# Design review: a nanobody against a bacterial RidA family protein

The starting design is a 112-residue nanobody that sits against a mostly helical patch of a bacterial RidA family protein.

Target sequence: MVGEGRVLFVAGQIGWEPDGSWKKLDLVGQFGQALDNVVQVVRAAGGGPEHLASLTIYVTDIEAYRRDHRAVGAVYRAIMGKHFPAMALVAVSALVEPRALVEIQGYALL

Starting design: EVQLVESGGGLVQAGGSLRLSCVASGITSDDFIGAWYRQPPGNERDWVATIGKRGAGSADSVKGRFTVSRDNAKNTLYLQMNSLEPEDTATYYCWDLNYDIWGQGTLVTVSS

Structure prediction before any mutation:
């Protein structure tokens, strides 16, 4: 993917509510919240999901992702539509926040 | 204040069709992301379908038979179920991601 514009660096977002509280307890719910948190950062900078150019997705339980990948994919499409940035999803041994099952960082071009 | 109310469940013969509705009250965002889950008797709740502003998806077990849709003017989520099978017997719940709330459920029974 090649693009131009002002680069927005989106710090990693975990699946907590915007106020830092936790409502989503499973991977699908946390994925949806984390991705929406990323999109809200882009919106605060004047963009939308279509401006995301790159996402890196970290999960702590790759087998949970494999079991739920279609539900995760449906939440992705609900938020992002047919927009597919350059993306990777990988497993990590842990995230800094113990309750986090997923973290998403990204870059947007505005 | 925010509530989800499912309706449209009932008894239907195999091969039949049914349309479920989930009315969301107290929601003012057009970014509504809603899902249908189902819980067969004595089993865990399974994901069925999800829809948001920009797209939708459904589980492989219902693909081609079930269609999720939304009417933003009515704040209503629909599940059109065609070619019903006895294995589709379950209580169907709607869920809203933004508010993380569930409806009360509506029972669908598919007889052979």
């Amino acid at each position: 993917m090649v693009g131009e514009g002002r680069v927005l660096f989106v710090a990693g977002q975990i699946g907590w509510e915007p106020d830092g509280s936790w409502k989503k307890l499973d991977l699908v719910g946390q994925f949806g919240q984390a991705l929406d948190n990323v999109v809200q950062v882009v919106r605060a900078a004047g963009g939308g999901p279509e401006h995301l150019a790159s996402l890196t997705i970290y999960v702590t339980d790759i087998e949970a992702y494999r079991r739920d990948h279609r539900a995760v994919g449906a939440v992705y499409r609900a938020i992002m539509g047919k927009h597919f940035p350059a993306m990777a999803l990988v497993a990590v041994s842990a995230l800094v926040e113990p309750r986090a099952l997923v973290e998403i960082q990204g870059y947007a071009l505005l | 204040e925010v509530q989800l109310v499912e309706s449209g469940g009932g008894l239907v013969q195999a091969g039949g069709s049914l349309r479920l509705s989930c009315v969301a009250s107290g929601i003012t965002s057009d970014d509504f992301i809603g899902a249908w889950y189902r819980q067969p008797p004595g089993n865990e709740r399974d994901w069925v379908a999800t829809i948001g502003k920009r797209g939708a998806g459904s589980a492989d077990s219902v693909k081609g038979r079930f269609t999720v849709s939304r009417d933003n003017a009515k704040n209503t989520l629909y599940l059109q179920m065609n070619s019903l099978e006895p294995e589709d017997t379950a209580t169907y719940y709607c869920w809203d991601l933004n508010y993380d709330i569930w409806g009360q459920g509506t029972l669908v029974t598919v007889s052979s």

All structures and binding outcomes here are computer predictions, not measurements. Numbering runs sequentially along each chain and follows no antibody scheme, and every mutation is in the binder.

Binder I33 in CDR1 rests on target A78 and I79. In CDR2, T50 lies against target A74 and V75, and G55 makes a backbone hydrogen bond with target R77. Binder R54 lies along target P49 and I79 to G81, bonds to the backbone of A78 and forms a salt bridge with E50, though the target's like-charged R43 is close. From the framework, W47 covers target R70, A71 and A74, while D60 pairs with that arginine and K63 sits near it. In CDR3, L97 touches target G32 and makes a backbone hydrogen bond to K24, and binder D100 rests against target K23 and K24.

1. The candidate changes L to Y at position 97 and D to W at position 100. Predicted binding is greatly weakened relative to the starting design, which remains the running best. The original residues meet target K23, K24 and G32, whereas the variant has no reliable pose. The two rings may be too bulky here, but their effects cannot be separated.

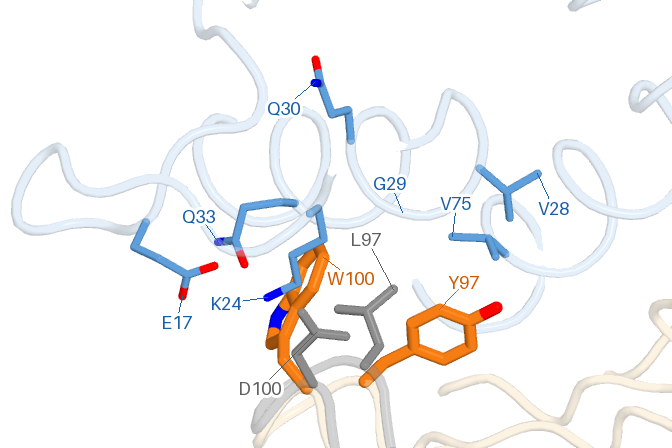
Binder Y97 and W100 are overlaid on the earlier pose near target E17, K24 and G29, with old side chains gray, new ones orange and target residues blue. Throughout, dashed lines are the polar contacts of just the one model drawn; the description keeps to bonds found in a majority of the models.

2. The variant with I to V at position 33 and L to F at position 97 is expected to bind far less tightly than the running best. The old side chains touch target A78, I79 and G32, and the new ones cannot be placed with confidence. An aromatic ring at 97, shared with the previous candidate, is a plausible cause.

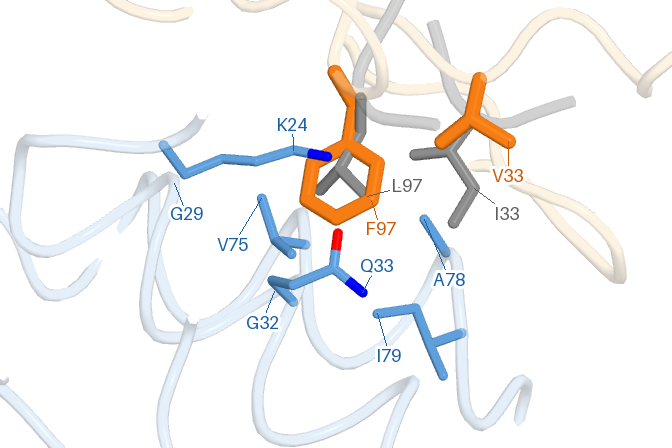
Binder V33 and F97 are shown with target K24, G32, A78 and I79.

3. Here G to R at position 52 and G to P at position 55 sharply lower predicted binding. Binder G52 only grazes target A78, G55 bonds to the target backbone at R77, and the variant finds no dependable placement. Arginine needs room and proline restricts the backbone and lacks an amide hydrogen, so either could disturb CDR2.

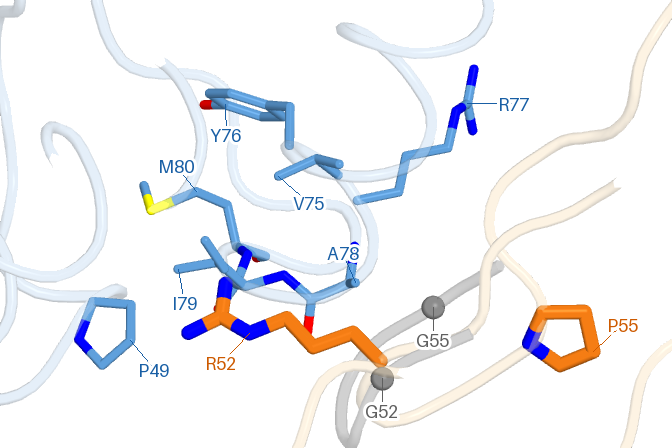
Binder R52 and P55 are overlaid on the earlier pose beside target R77, A78 and I79.

4. The mutation is Y to D at position 99, and predicted binding is improved relative to the running best. Tyrosine merely brushes target K23, whereas aspartate forms a salt bridge with it, the likely source of the gain. CDR3 also adjusts: the backbone bond to target K24 passes from binder L97 to N98, and binder L97 and D100 lose their packing against target G32 and K24 respectively. D99 is carried forward.

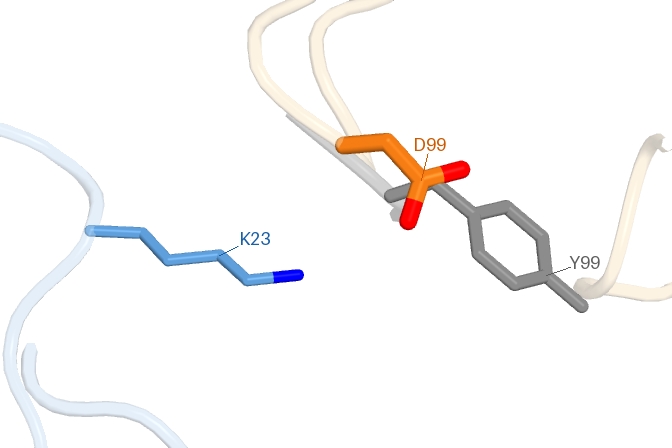
The Y to D mutation at position 99 is shown with target K23.

5. The variant with K to I at position 53 is expected to bind much less tightly than the running best. Lysine has only marginal contact with target A78, yet isoleucine leaves the pose uncertain. The contacts do not explain so large a loss.

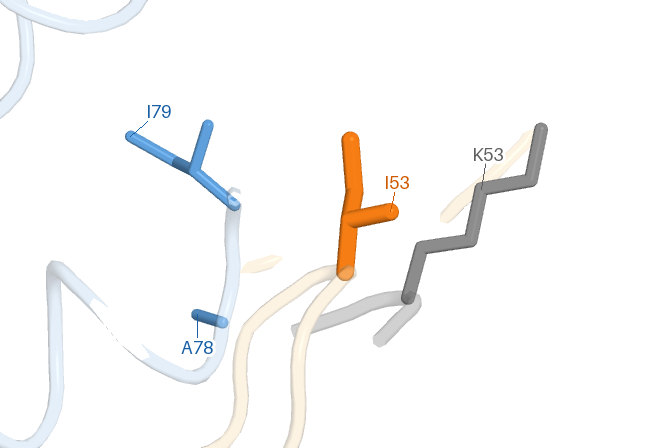
Binder I53 is overlaid on the earlier pose next to target A78 and I79.

6. Here N to D at position 98 lowers computed binding steeply. Asparagine makes a backbone hydrogen bond to target K24, while the aspartate variant has no settled pose. The two are similar in size, so charge is the likelier problem: the mutation puts three aspartates in a row in CDR3.

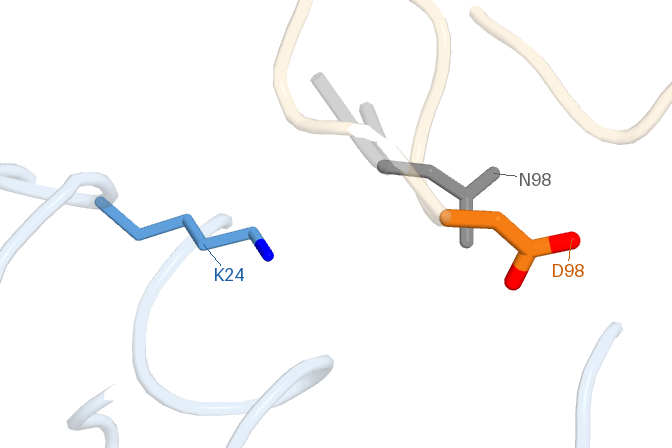
The N to D mutation at position 98 is shown with target K24.

7. The mutation is R to V at position 54, and modelled binding is greatly weakened relative to the running best. Arginine lies across target P49 and I79 to G81 and bonds to the backbone at A78 and I79. With valine, no trustworthy pose emerges. Lost contacts may contribute, or valine's branching close to the backbone may distort the loop.

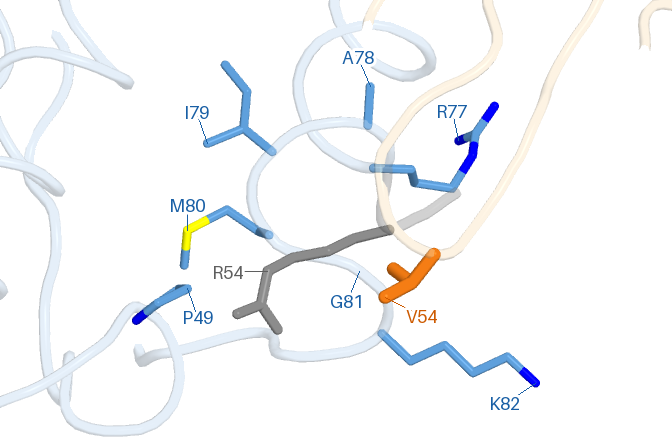
Binder V54 is shown with target P49 and R77 through K82.

8. The candidate with I to M at position 51 and R to Y at position 54 is predicted to bind far less tightly than the running best. Binder I51 hardly reaches target A78, while R54 has extensive contacts, and neither replacement can be located reliably. Position 54 is the stronger suspect, though the pair does not isolate it.

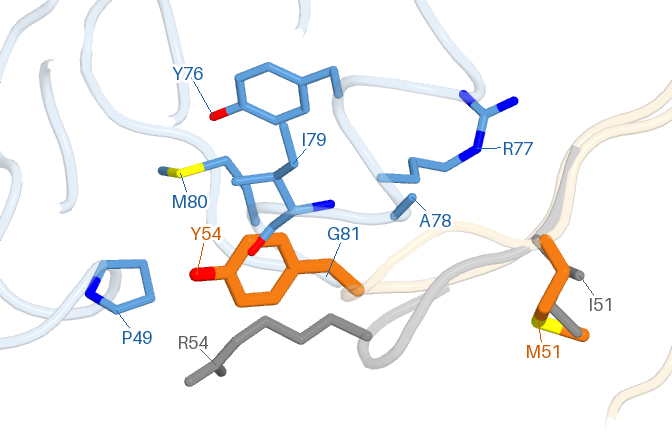
Binder M51 and Y54 are overlaid on the earlier pose near target P49, A78 and I79.

9. Here G to N at position 34 and N to R at position 98 raise predicted binding. Position 34 has no steady target contact before or after. Position 98 trades its backbone bond to target K24 for a salt bridge with target D36. Binder L97 regains target K24 and G32, while binder R54 loses its packing on target P49 and I79 and its bond to A78. Charge pairing may explain the gain, but an indirect effect of N34 is possible. Both mutations are kept.

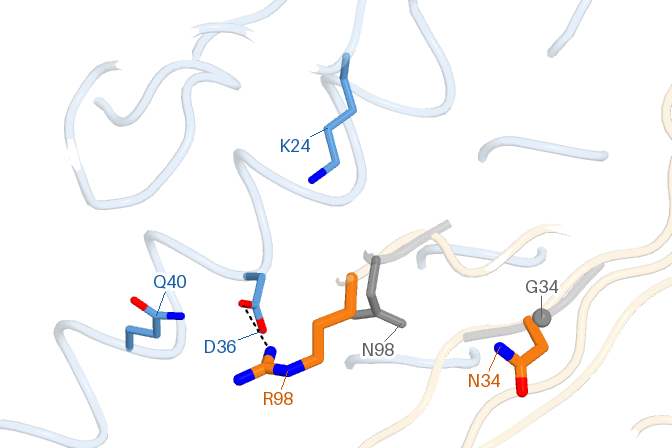
Binder N34 and R98 are shown with target K24, D36 and Q40.

10. The mutations are S to L at position 29 and I to V at position 33, and computed binding is improved relative to the running best. Neither residue at 29 engages the target steadily, and valine keeps isoleucine's contacts with target A78 and I79. Binder F32 now settles on target D36 and I79, and binder T50 on target V75, perhaps because the smaller valine allows closer seating. The bridge from binder R98 to target D36 disappears, as does a backbone bond from binder A56 to target R77. Both mutations are carried forward.

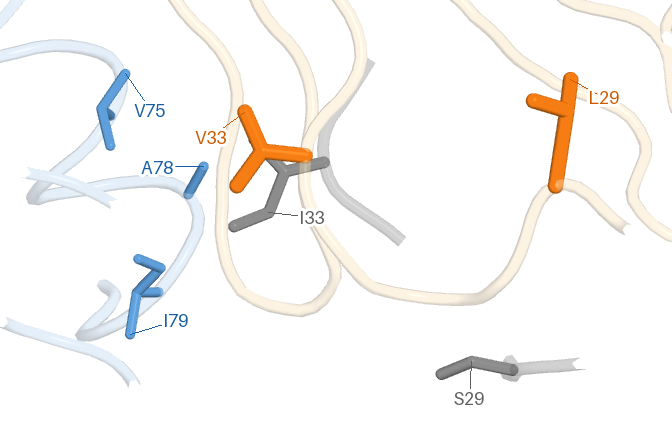
Binder L29 and V33 are shown with target V75, A78 and I79.

11. The variant with D to S at position 30 is expected to bind about as well as the running best. Neither residue makes lasting contact with the target, which fits the neutral result. D30 stays.

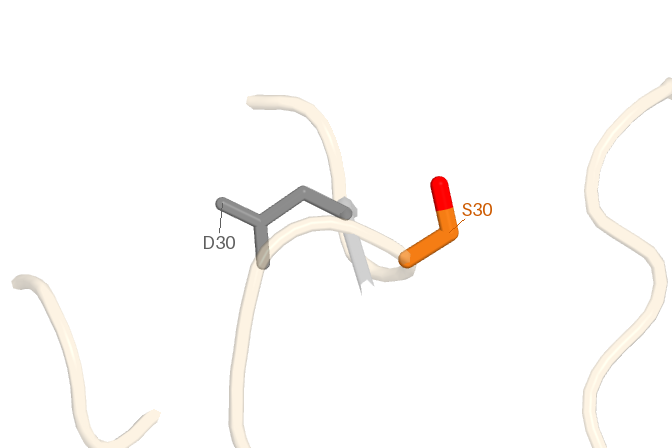
Binder S30 is shown with no target residue near enough to draw.

12. Here V to L at position 33 and L to H at position 97 greatly lower modelled binding. Binder L33 adds target V75 to the existing contacts. H97 gives up target V75 but gains packing on target K24 and Q33 and hydrogen bonds to the backbone of G29 and Q33. Binder W95 loses target V28. The added contacts may fail to compensate for placing a polar ring in a hydrophobic spot, though L33 could also hinder seating.

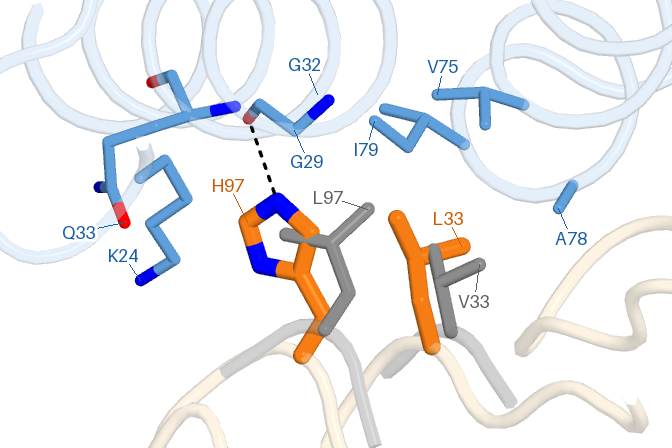
Binder L33 and H97 are shown with target G29, Q33, V75 and A78.

13. The mutations are G to I at position 52 and R to Y at position 54, and predicted binding is severely weakened relative to the running best. Glycine skims target A78 and arginine pairs with target E50, but the variant lacks a convincing pose. Either substitution could crowd CDR2 against the helix end.

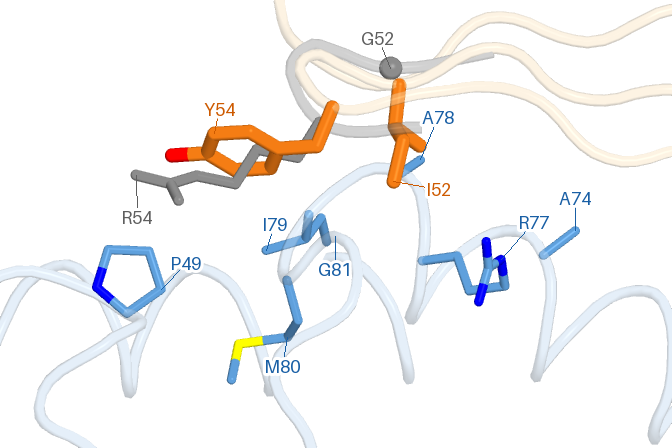
Binder I52 and Y54 are overlaid on the earlier pose near target P49, A78 and M80.

14. The candidate with G to L at position 52 and D to T at position 99 is expected to bind far less tightly than the running best. Its placement is uncertain. Leucine adds bulk beside target A78, and threonine removes the charge that pairs with target K23, so both may contribute.

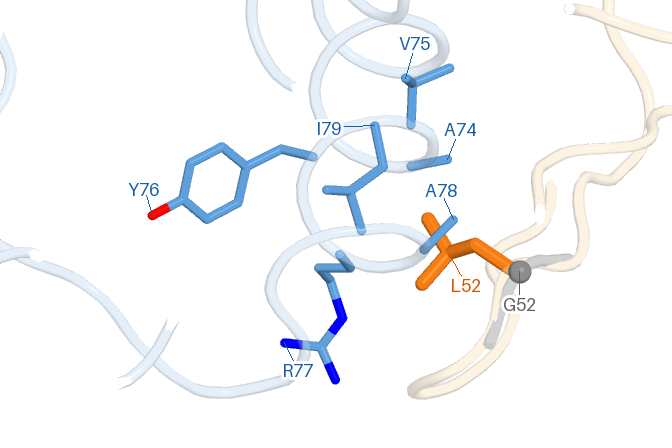
Binder L52 is overlaid on the earlier pose beside target A74 through I79.

15. Here T to D at position 50 and D to S at position 100 sharply lower computed binding. Binder T50 rests on target A74 and V75, whereas D100 only brushes target K23 to L25. The variant has no reliable pose. Burying a charge against those nonpolar helix residues seems the likelier cost, although neither mutation is tested alone.

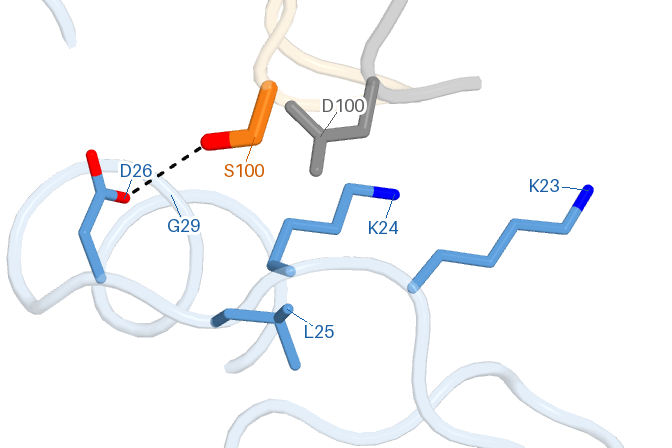
Binder S100 is shown with target K23, K24, L25 and D26.

16. The mutations are T to V at position 50 and R to K at position 54, and modelled binding is much weakened relative to the running best. Valine keeps target A74 but loses V75. Lysine keeps the backbone bond to target A78 and picks up G81, but loses P49 and the E50 salt bridge. Binder V33 also slips off target A78. These scattered losses suggest poorer seating, without singling out either mutation.

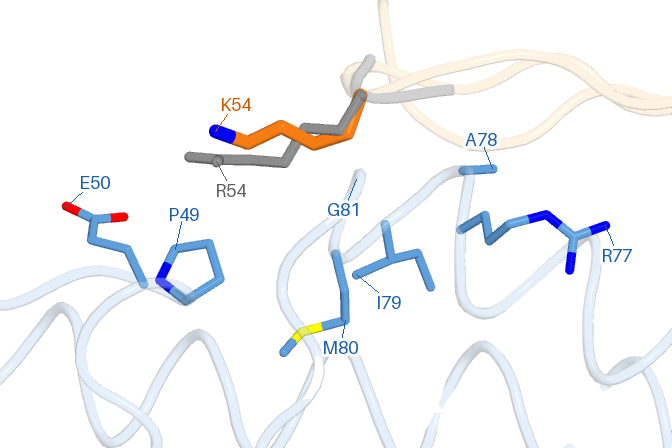
Binder K54 is shown with target P49, E50, A78 and G81.

17. The variant with T to W at position 50 and L to I at position 97 is predicted to bind far less tightly than the running best. Both original residues touch target V75, and their replacements cannot be confidently positioned. Tryptophan may be too large, and isoleucine's branching may fit poorly against target G29 and G32.

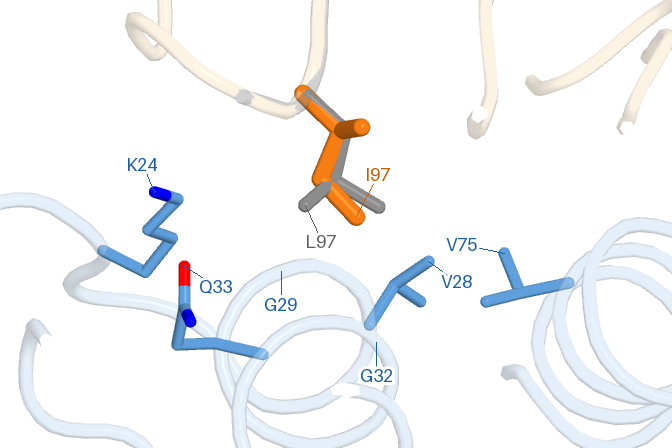
Binder I97 is overlaid on the earlier pose near target G29, G32 and V75.

18. Here R to G at position 54 and R to K at position 98 keep predicted binding roughly steady. Glycine loses arginine's packing and its bridge to target E50, but both positions retain their backbone bonds, to target A78 and K24 respectively. Backbone geometry may matter most at 54, with relief of repulsion from target R43 perhaps offsetting the losses. The running best is retained.

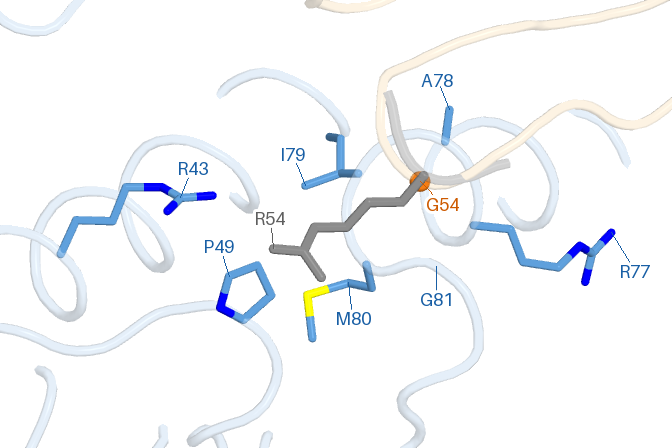
Binder G54 is shown with target R43, P49, A78 and I79.

19. The mutations are G to I at position 52 and K to H at position 53, and computed binding is greatly weakened relative to the running best. Binder G52 lies just beside target A78, to which K53 now makes a backbone bond. The variant has no dependable pose. Crowding at 52 is plausible, but candidate 5 shows that 53 is sensitive too.

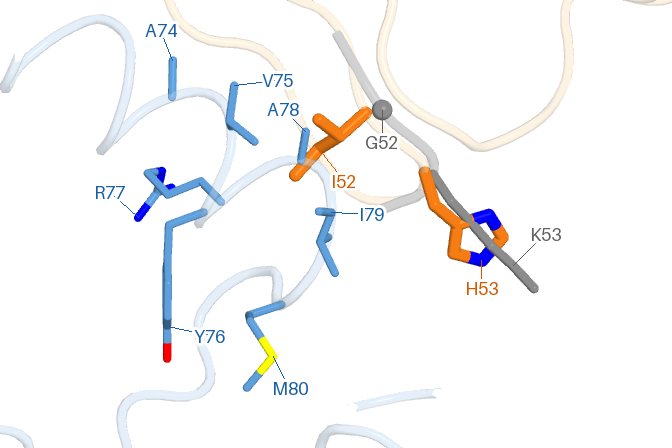
Binder I52 and H53 are overlaid on the earlier pose beside target A74 through M80.

The best design overall is candidate 10, which is predicted to bind far better than the start. It carries S to L at position 29, I to V at position 33, G to N at position 34, N to R at position 98 and Y to D at position 99.

Final design: EVQLVESGGGLVQAGGSLRLSCVASGITLDDFVNAWYRQPPGNERDWVATIGKRGAGSADSVKGRFTVSRDNAKNTLYLQMNSLEPEDTATYYCWDLRDDIWGQGTLVTVSS

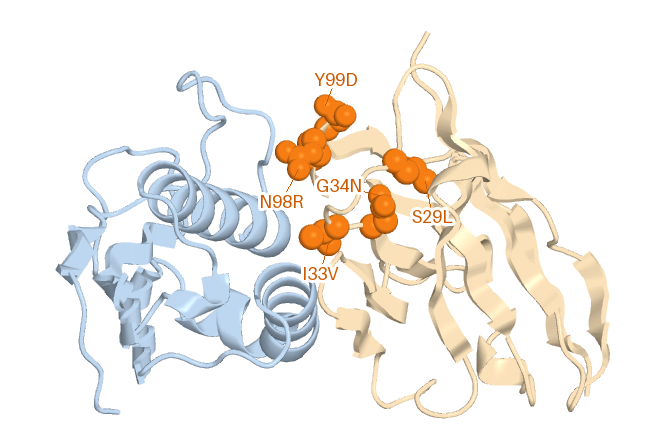
The final complex shows the target in pale blue, the binder in pale orange and the mutated side chains as orange spheres.

The predictions favor modest side chains against the target's nonpolar helix face at A74, V75, A78 and I79: binder V33 and T50, flanked by the aromatic F32 and W47. In CDR3 they favor W95 on target V28 and G29, and leucine at 97 against target G29, G32 and V75. Charge pairs border this core, with binder D60 meeting target R70 and binder D99 meeting target K23. D99 is the only gain isolated to one mutation. Binder position 98 suits arginine or lysine, although the final design holds target K24 there through a backbone bond and has no bridge to target D36.

In CDR2, the predictions favor preserving the backbone bonds to target A78, with glycine at 52, lysine at 53 and arginine, or possibly glycine, at 54. They argue directly against isoleucine at 53, valine at 54 and aspartate at 98. On the weaker evidence of paired mutations, they also discourage bulk at 52, tyrosine or lysine at 54, any of the tested replacements for T50, and rings or isoleucine at 97.